Mutations in a minibinder against a DUF1934 domain protein

The starting design was an 81-residue helical minibinder directed at a DUF1934 domain-containing protein from Mycoplasmatota.

Target sequence: MKIKFLSVSLQNEEEKKIEFTSELERSYENGFDVLFFKEPTKGIPNQIEIKEGRINIFAGPTTLMMKSNQWSENPFELDLEGKITSITLYTFLKYLDYDNEKQIYKFGYDLSYSPNNKDLIGQFNVTLEIE

Starting design: NSLMEEFEKMAEMPDDELLSELVKIFKIIVKKYFPEYADKGLDDKKLKKSFKKLLKKHGDKVTAETILKAGVDLFIPYFLN

Here is the predicted structure of the unmutated complex.
């Protein structure tokens, strides 16, 4: 089973595009469609968990939880050799579409330092094609 | 000591020393998560240029908060797809 991953993002006024195909491990857990795969260049484990109105993303040290049409709080921790700090990041899931016949998910979200769009870190548009 | 206390000390550094210290810290954090990859594709001049731009994005004065946000701005695109 394979996944084709495409992400188009806008960060600091720069567009970034990431595209790859990887081996997929798919399961169904707690009402989520669970998609596990590795980014092929850095080997970063990625787990994307999807259900109606909700997406959770685990990418290396980063965890982002998001809900449709609302800002969600996400703690982000930095650990430098035992010296720790954290900051709250905010996610907003703008759309989530699933074509069950083609096995294609499309979703977009905003990431911000505040629970509004005035202090954006980035905007992300992701396409997942399951083969 | 907390990491914010370290950033408070760094905010008092001259700009060239600050940028060098930020690059060192970024590489330490990247190496923690990608020990086999940490030395590849990390160019000190490019990282310093990025940190300089990102610090200015968050304010006219360098503070512990602007250092933290500049770090997060750079760290997120590095790991997040």
């Amino acid at each position: 089973m394979k996944i084709k991953f495409l992400s188009v993002s806008l960060q600091n006024e720069e567009e970034k595009k990431i595209e790859f195909t990887s081996e997929l491990e798919r399961s169904y857990e707690n009402g989520f469609d669970v998609l596990f795969f590795k980014e092929p260049t850095k080997g970063i484990p990625n787990q994307i968990e999807i259900k109606e109105g909700r997406i959770n993303i685990f990418a290396g040290p980063t965890t982002l939880m998001m809900k449709s049409n609302q800002w969600s709080e996400n703690p982000f921790e930095l650990d430098l050799e035992g010296k720790i700090t954290s900051i709250t990041l905010y996610t907003f899931l703008k759309y989530l579409d699933y074509d069950n016949e083609k096995q294609i998910y499309k979703f977009g979200y905003d990431l911000s330092y505040s629970p509004n769009n005035k202090d954006l870190i980035g905007q992300f548009n992701v396409t997942l094609e399951i083969e | 000591n907390s990491l914010m206390e370290e950033f408070e000390k760094m905010a008092e550094m001259p700009d060239d020393e600050l940028l060098s210290e930020l690059v060192k810290i970024f590489k330490i954090i990247v190496k923690k998560y990608f020990p086999e990859y940490a030395d590849k594709g990390l160019d000190d001049k490019k990282l310093k240029k990025s940190f300089k731009k990102l610090l200015k994005k968050h304010g006219d004065k360098v503070t512990a908060e602007t250092i933290l946000k500049a770090g997060v701005d750079l760290f997120i695109p590095y790991f997040l797809n």

All structures and outcomes described here were computed, and none was measured in an experiment.

The binder lay against a surface made mostly of β-strands. Its helices 1 and 2 gathered around the target stretch from L78 to T85, helix 4 reached target N12 and E14, and helix 5 crossed target F76, I87, L89 and Y113. The C-terminal tail met target F5, I18, L64 and F124. Each round was compared with the working design, the best found up to that point.

Round 1. F34->M and L80->A were together predicted to be neutral. In the loop after helix 2, methionine kept the phenylalanine's contact with target I44 and added P61. In the tail, alanine still reached target F124 but was too short for L64. Both changes may have been tolerated, or they may have offset each other. Neither was retained from this round.

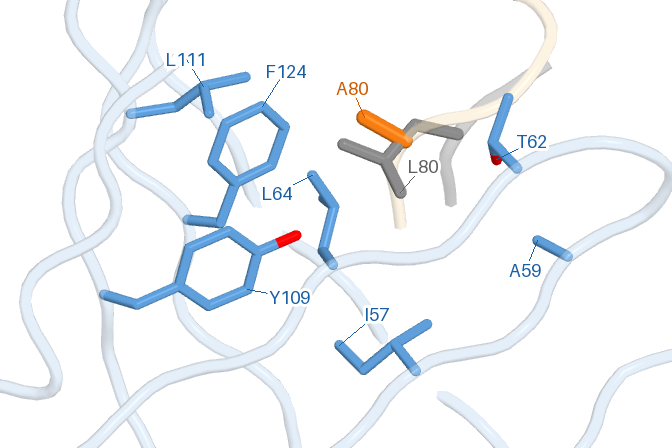
L80->A near target L64 and F124, with the old side chain gray, the new one orange and target residues blue. Only one of the repeated predictions is pictured each time, with dashes for its possible hydrogen bonds; the text follows the consensus of the predictions, so the two can differ.

Round 2. With K32->M and I76->K, predicted binding was much weaker, and the variant could not be placed reliably on the target. Methionine could not replace the salt bridge from K32, on helix 2, to target D79. I76, on helix 5, had lightly brushed target L89, L111 and I121, greasy surroundings that probably suit a charge poorly. The pair was discarded.

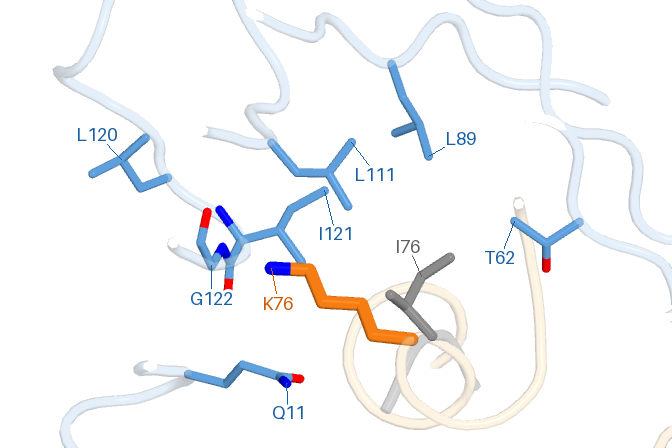
I76->K, with the variant overlaid on the earlier pose, near target L89, L111 and I121.

Round 3. F34->M and F75->Y came out ahead in the prediction. M34 lay against target K42 and I44. On helix 5, tyrosine kept the ring contact with target F76 and exchanged contact with P61 for a hydrogen bond to T62, while binder I76 settled against target L111. Since F34->M had appeared in a neutral pair, the tyrosine was the likelier source of the gain, though it was never tested alone. Both mutations entered the working design.

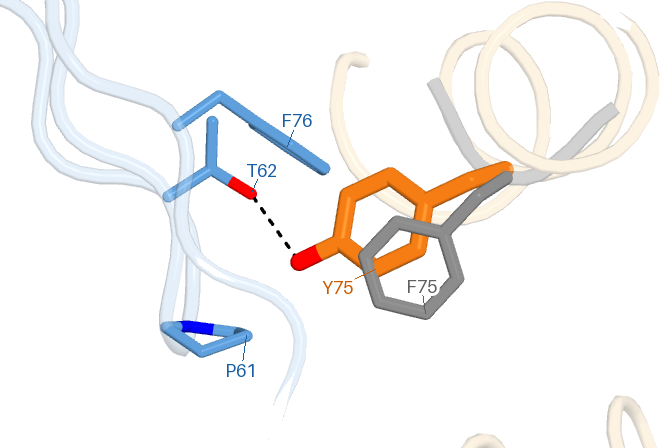
F75->Y beside target P61, T62 and F76.

Round 4. The pair L3->N and I25->F was predicted to be deleterious. L3, on helix 1, had nestled among target L78, L80, K83, I84 and T85. Asparagine formed hydrogen bonds to T85 and the backbone of K83 and I84, but left both leucines. On helix 2, the bulkier F25 only grazed target L80. Polar bonds apparently did not repay the lost hydrophobic contact, and the pair was dropped.

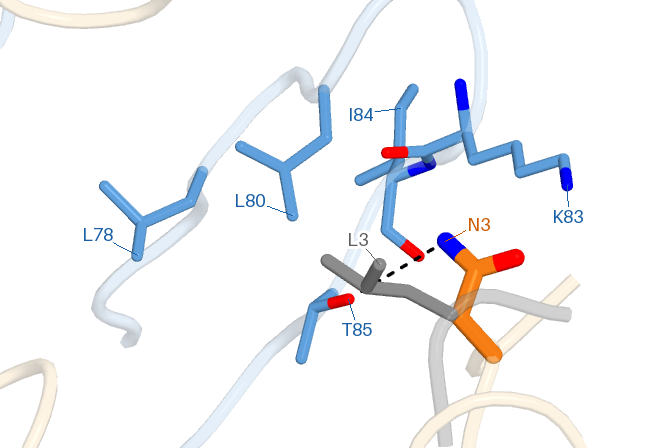
L3->N among target L78, L80, K83, I84 and T85.

Round 5. L68->V with N81->G fell far behind in the prediction. Valine, on helix 5, still touched target I87. The terminal glycine made a backbone hydrogen bond to target S7 but had no side chain to cover I18, and binder P77 lost its backbone bond to target K16. A looser C-terminal end was a plausible cause. The working design stood.

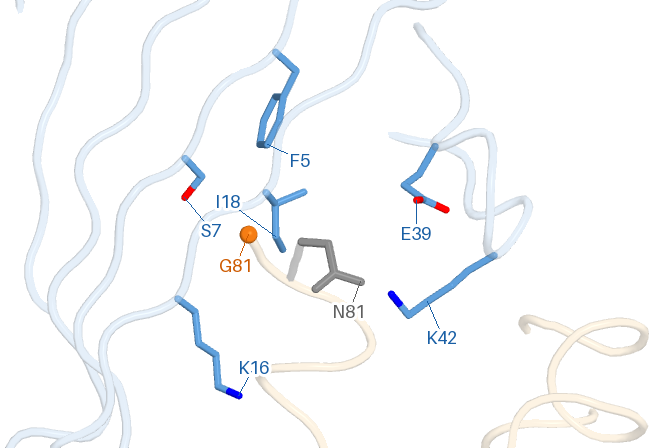
N81->G near target F5, S7, K16 and I18.

Round 6. Predicted binding weakened sharply with K57->S and F79->T, and no dependable pose emerged. K57, on helix 4, had donated a hydrogen bond to target N12, and F79, on helix 5, had rested on target P61. Aromatic rings pair well with proline, and a small threonine offers little of that surface, but the two shortenings could not be judged separately. Both were rejected.

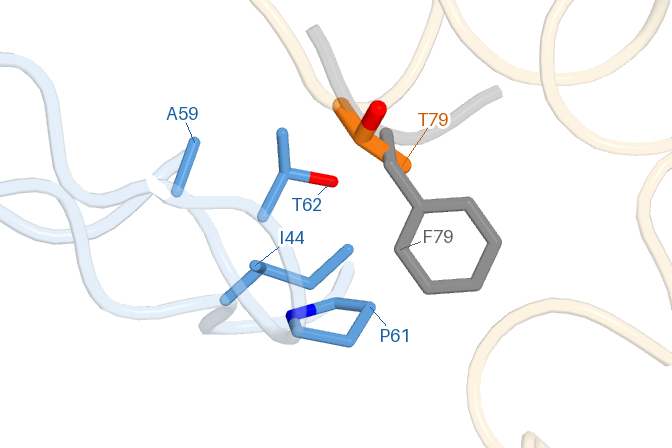
F79->T near target I44, A59, P61 and T62.

Round 7. E6->R and I76->A were predicted to be strongly deleterious. On helix 1, arginine removed the salt bridge to target K83 and found no lasting partner. Alanine only skimmed target L111 and I121, where isoleucine had fitted closely. The binder shifted, and its L3 left target L78, L80 and K83, suggesting that at least one of the old side chains helped fix the pose. Neither change was kept.

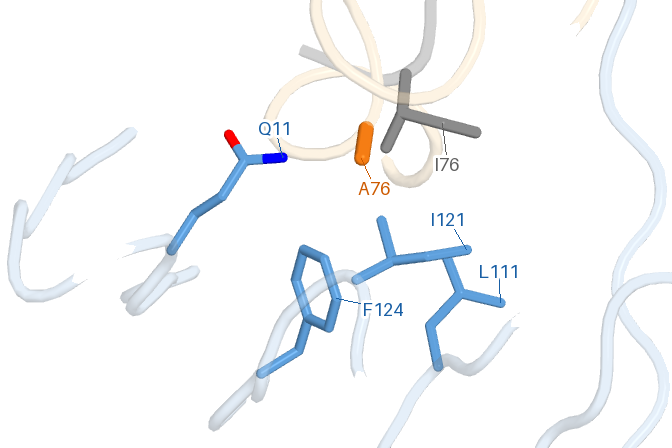
I76->A facing target Q11, L111, I121 and F124.

Round 8. For E6->S with I29->D, predicted binding was far weaker. Serine hydrogen-bonded to target K83 but could not match its charge. Aspartate, on helix 2, pressed a carboxylate against target L80, probably at a cost in desolvation, and binder I28 lost contact with that leucine. The pair was set aside.

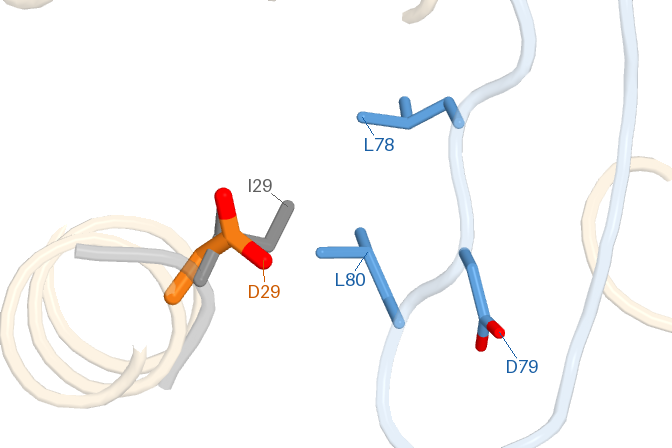
I29->D beside target L78, D79 and L80.

Round 9. I28->K and M34->Y came out well behind in the prediction. Lysine, on helix 2, still touched target L80 but no longer E81. Tyrosine kept target I44 and traded K42 for P61. Farther off, binder Y75 lost its bond to target T62, and binder I76 left target I121. The modest local changes did not clearly explain so large a loss, and the working design was unchanged.

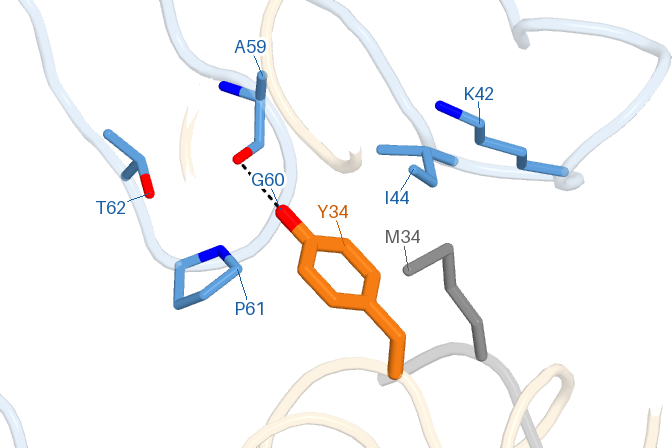
M34->Y near target K42, I44 and P61.

Round 10. L68->K together with P77->M was predicted to be beneficial. Lysine preserved the contact with target I87 and added hydrogen bonds to T85 and the S86 backbone, a good use of a long hydrocarbon stem with a polar tip. Methionine, also on helix 5, gave up target Q11 but kept the backbone bond to K16. Binder V72 and Y75 now reached target L78, and the tail regained target F124. Removing proline may also have eased the helix, so credit could not be divided. Both mutations were carried forward.

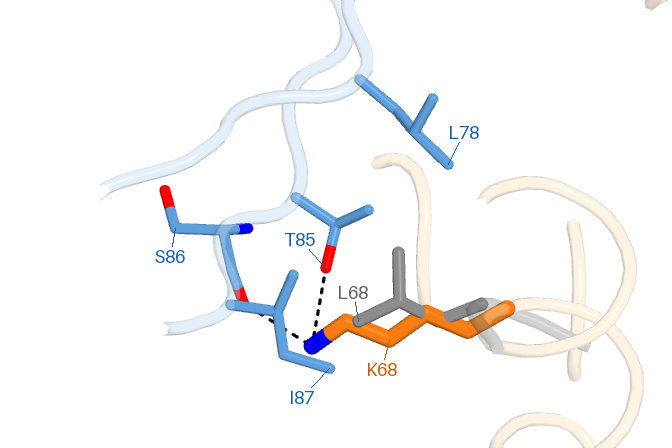
L68->K beside target L78, T85, S86 and I87.

Round 11. L54->D and F79->A made predicted binding much weaker. On helix 4, aspartate turned a nonpolar contact with target N12 into a hydrogen bond. Alanine abandoned target P61 and scarcely reached A59 and T62, while binder N81 lost target F5 and S7. As in round 6, the missing ring was a likely cause, although the new charge may have contributed. The pair was discarded.

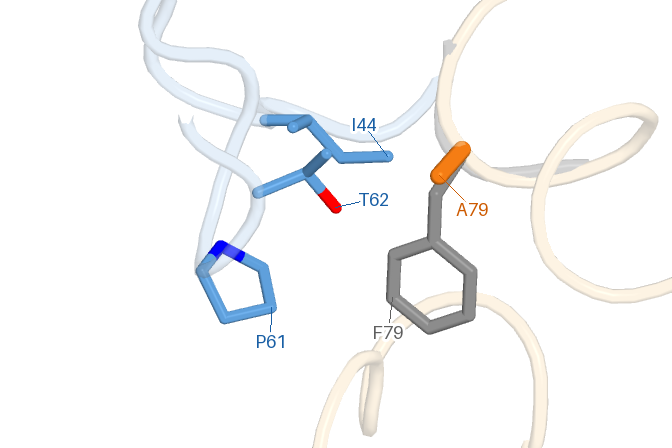
F79->A near target I44, P61 and T62.

Round 12. The prediction was essentially unchanged by Y33->R and Y37->T. Arginine, on helix 2, still lay against target P61, and threonine, on helix 3, still met target K42, so neither ring seemed essential. Binder Y75 lost its bond to target T62 without a net penalty, a caution against overrating that bond. The working design kept both tyrosines.

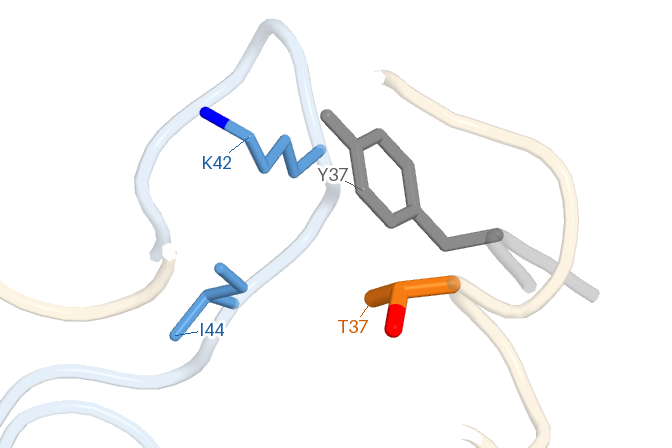
Y37->T near target K42 and I44, with the old binder overlaid on the new pose.

Round 13. F79->I with L80->Q came out behind in the prediction. Isoleucine left target P61 and only brushed I44 and A59, suggesting that hydrophobicity alone could not replace the ring. Glutamine stayed on target L64 and hydrogen-bonded to Y109, but lost F124, placing an amide in a largely nonpolar site. Neither was adopted.

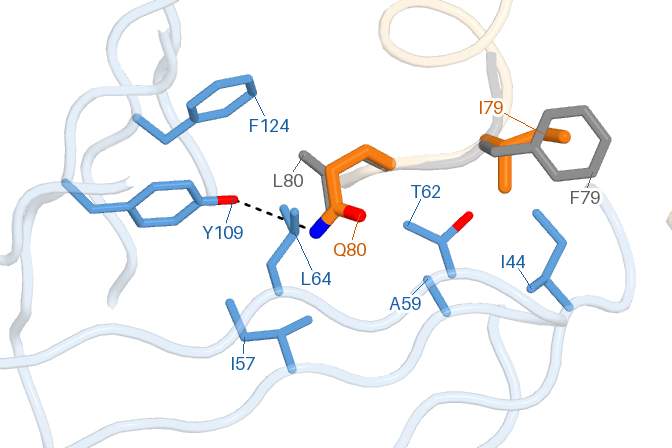
L80->Q and F79->I near target I44, A59, L64, Y109 and F124.

Round 14. Predicted binding was weaker with E6->Y and N81->R. Tyrosine exchanged the salt bridge to target K83 for contact with target L80. Arginine still covered target F5 and I18, but lost the asparagine's hydrogen bonds to S7 and N46 and brought a positive charge close to K16. Both changes probably worsened the electrostatic match, and both were dropped.

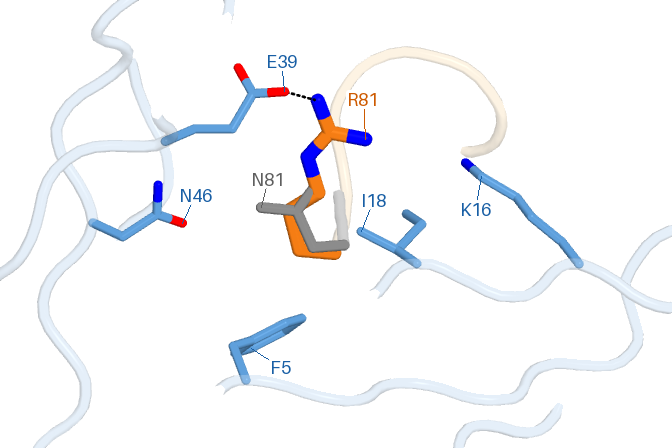
N81->R among target F5, K16, I18, E39 and N46.

Round 15. L54->N and M77->T were predicted to be neutral. Asparagine hydrogen-bonded to target N12, and threonine added a bond to target Q11 while keeping the backbone bond to K16. These polar partners seemed to accept polar side chains without rewarding them, perhaps because the new bonds merely replaced bonds to water. The working design stood.

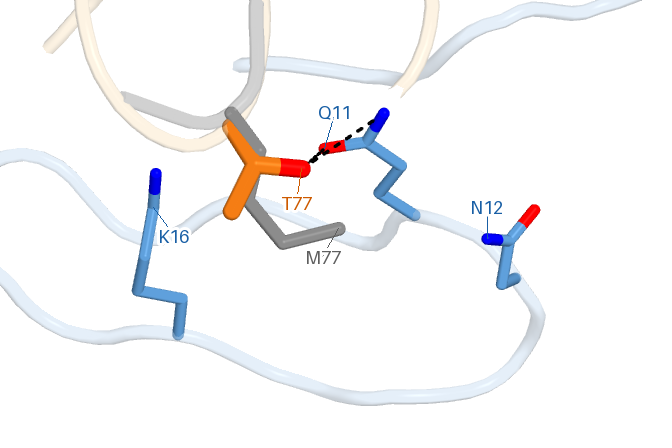
M77->T beside target Q11, N12 and K16.

Round 16. The combination of L54->Q and Y78->F was predicted to be deleterious. Glutamine bonded to target N12, much as asparagine had. On helix 5, F78 touched target K42, but the backbone hydrogen bond seen with tyrosine was gone, as was the salt bridge from binder K69 to target D119. Losing the hydroxyl may have unsettled the helix, though the contacts did not show how. The pair was rejected.

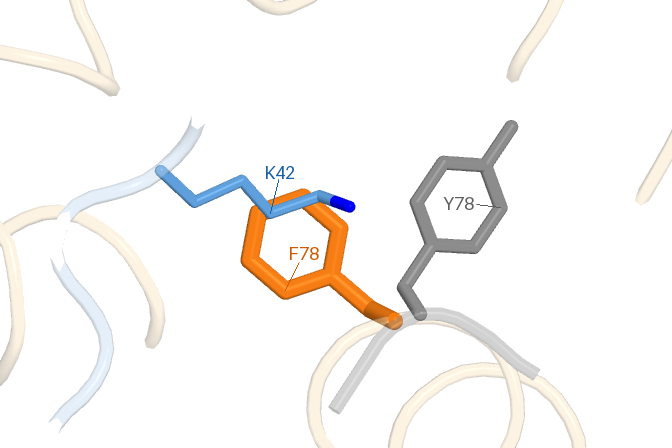
Y78->F next to target K42.

Round 17. N1->R with L54->F came out level in the prediction. The N-terminal residue hardly reached target K83 in either form. Phenylalanine spread across target Q11 and N12, while binder K57 moved its hydrogen bond from N12 to the backbone of target L120. Position 54 again appeared permissive, and neither mutation was kept.

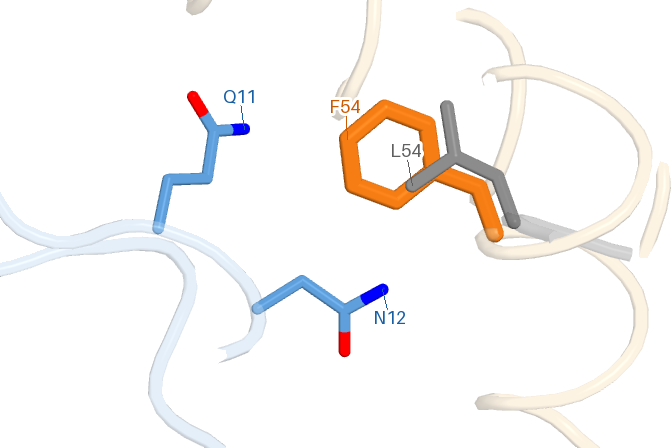
L54->F beside target Q11 and N12.

Round 18. With E6->W and M34->R, predicted binding was much weaker. Tryptophan gave up target K83 and made no stable contact. Arginine left target K42 and I44 for a salt bridge with E39, but binder E36 also came near that acid, and binder K53 lost its bridge to target E14. One new ion pair apparently could not offset these disruptions. The pair was discarded.

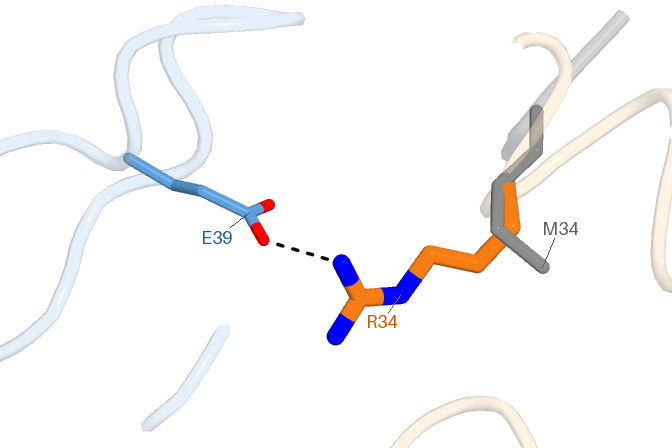
M34->R near target E39, with the old binder overlaid on the new pose.

Round 19. D73->E and N81->F fell behind in the prediction. Glutamate, on helix 5, kept its hydrogen bond to target Y113, but binder H58 and V72 lost contact with that ring, and the bridge from binder K69 to target D119 broke. Phenylalanine touched target F5, I18, E39 and N46, yet forfeited the bonds to S7 and N46. Either larger side chain may have disturbed the fit, and neither was adopted.

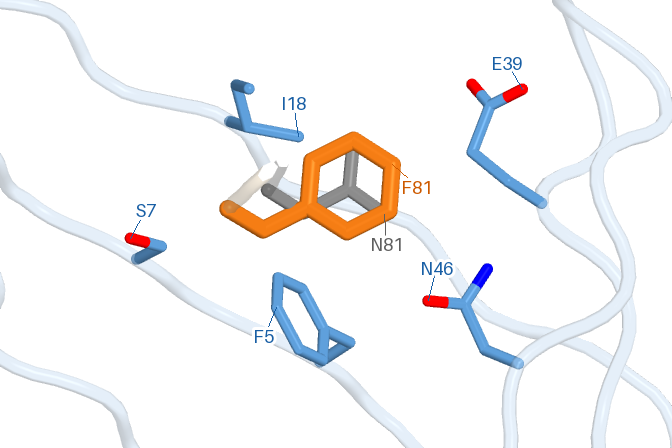
N81->F among target F5, S7, I18, E39 and N46.

The best design overall came from round 10 and carried F34->M, L68->K, F75->Y and P77->M. Its predicted binding was much stronger than that of the starting design, and its interface was modelled with confidence.

Final design: NSLMEEFEKMAEMPDDELLSELVKIFKIIVKKYMPEYADKGLDDKKLKKSFKKLLKKHGDKVTAETIKKAGVDLYIMYFLN

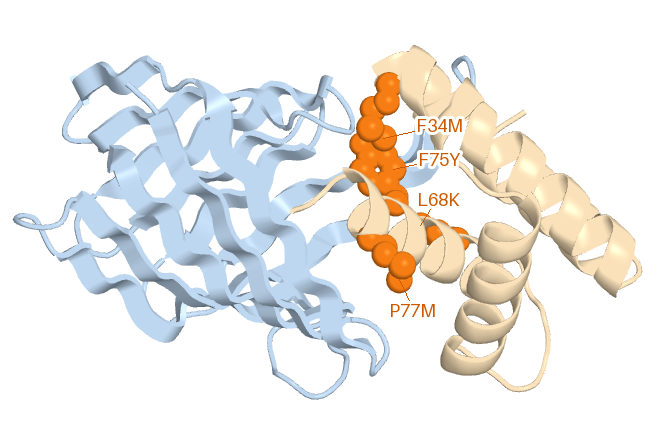
The final complex, with the target pale blue, the binder pale orange and the side chains that differ from the start as orange spheres.

Because mutations came in pairs, the preferences at single positions remained inferences. The predictions favored hydrophobic side chains at binder positions 3, 25, 28 and 29 around target L78 and L80, and at 72 and 76 over target F76, L89, L111 and I121. They favored aromatic rings at 75 and 79, with tyrosine near target T62 and phenylalanine on target P61, and methionine at 34 beside target I44.

Among polar residues, the predictions favored lysine at 68, spanning target T85 to I87, glutamate at 6 opposite target K83, and a terminal asparagine bonded to target S7 and N46. The best design also kept binder K32 and K69 paired with target D79 and D119, along with binder D73 and Y78. Positions 1, 33, 37, 54 and 77 accepted at least some substitutions.

The changes to avoid, by these predictions, were placing charge against the hydrophobic patches, shrinking positions 76 or 79, replacing E6 or N81, and giving up close nonpolar contact for an extra hydrogen bond or salt bridge.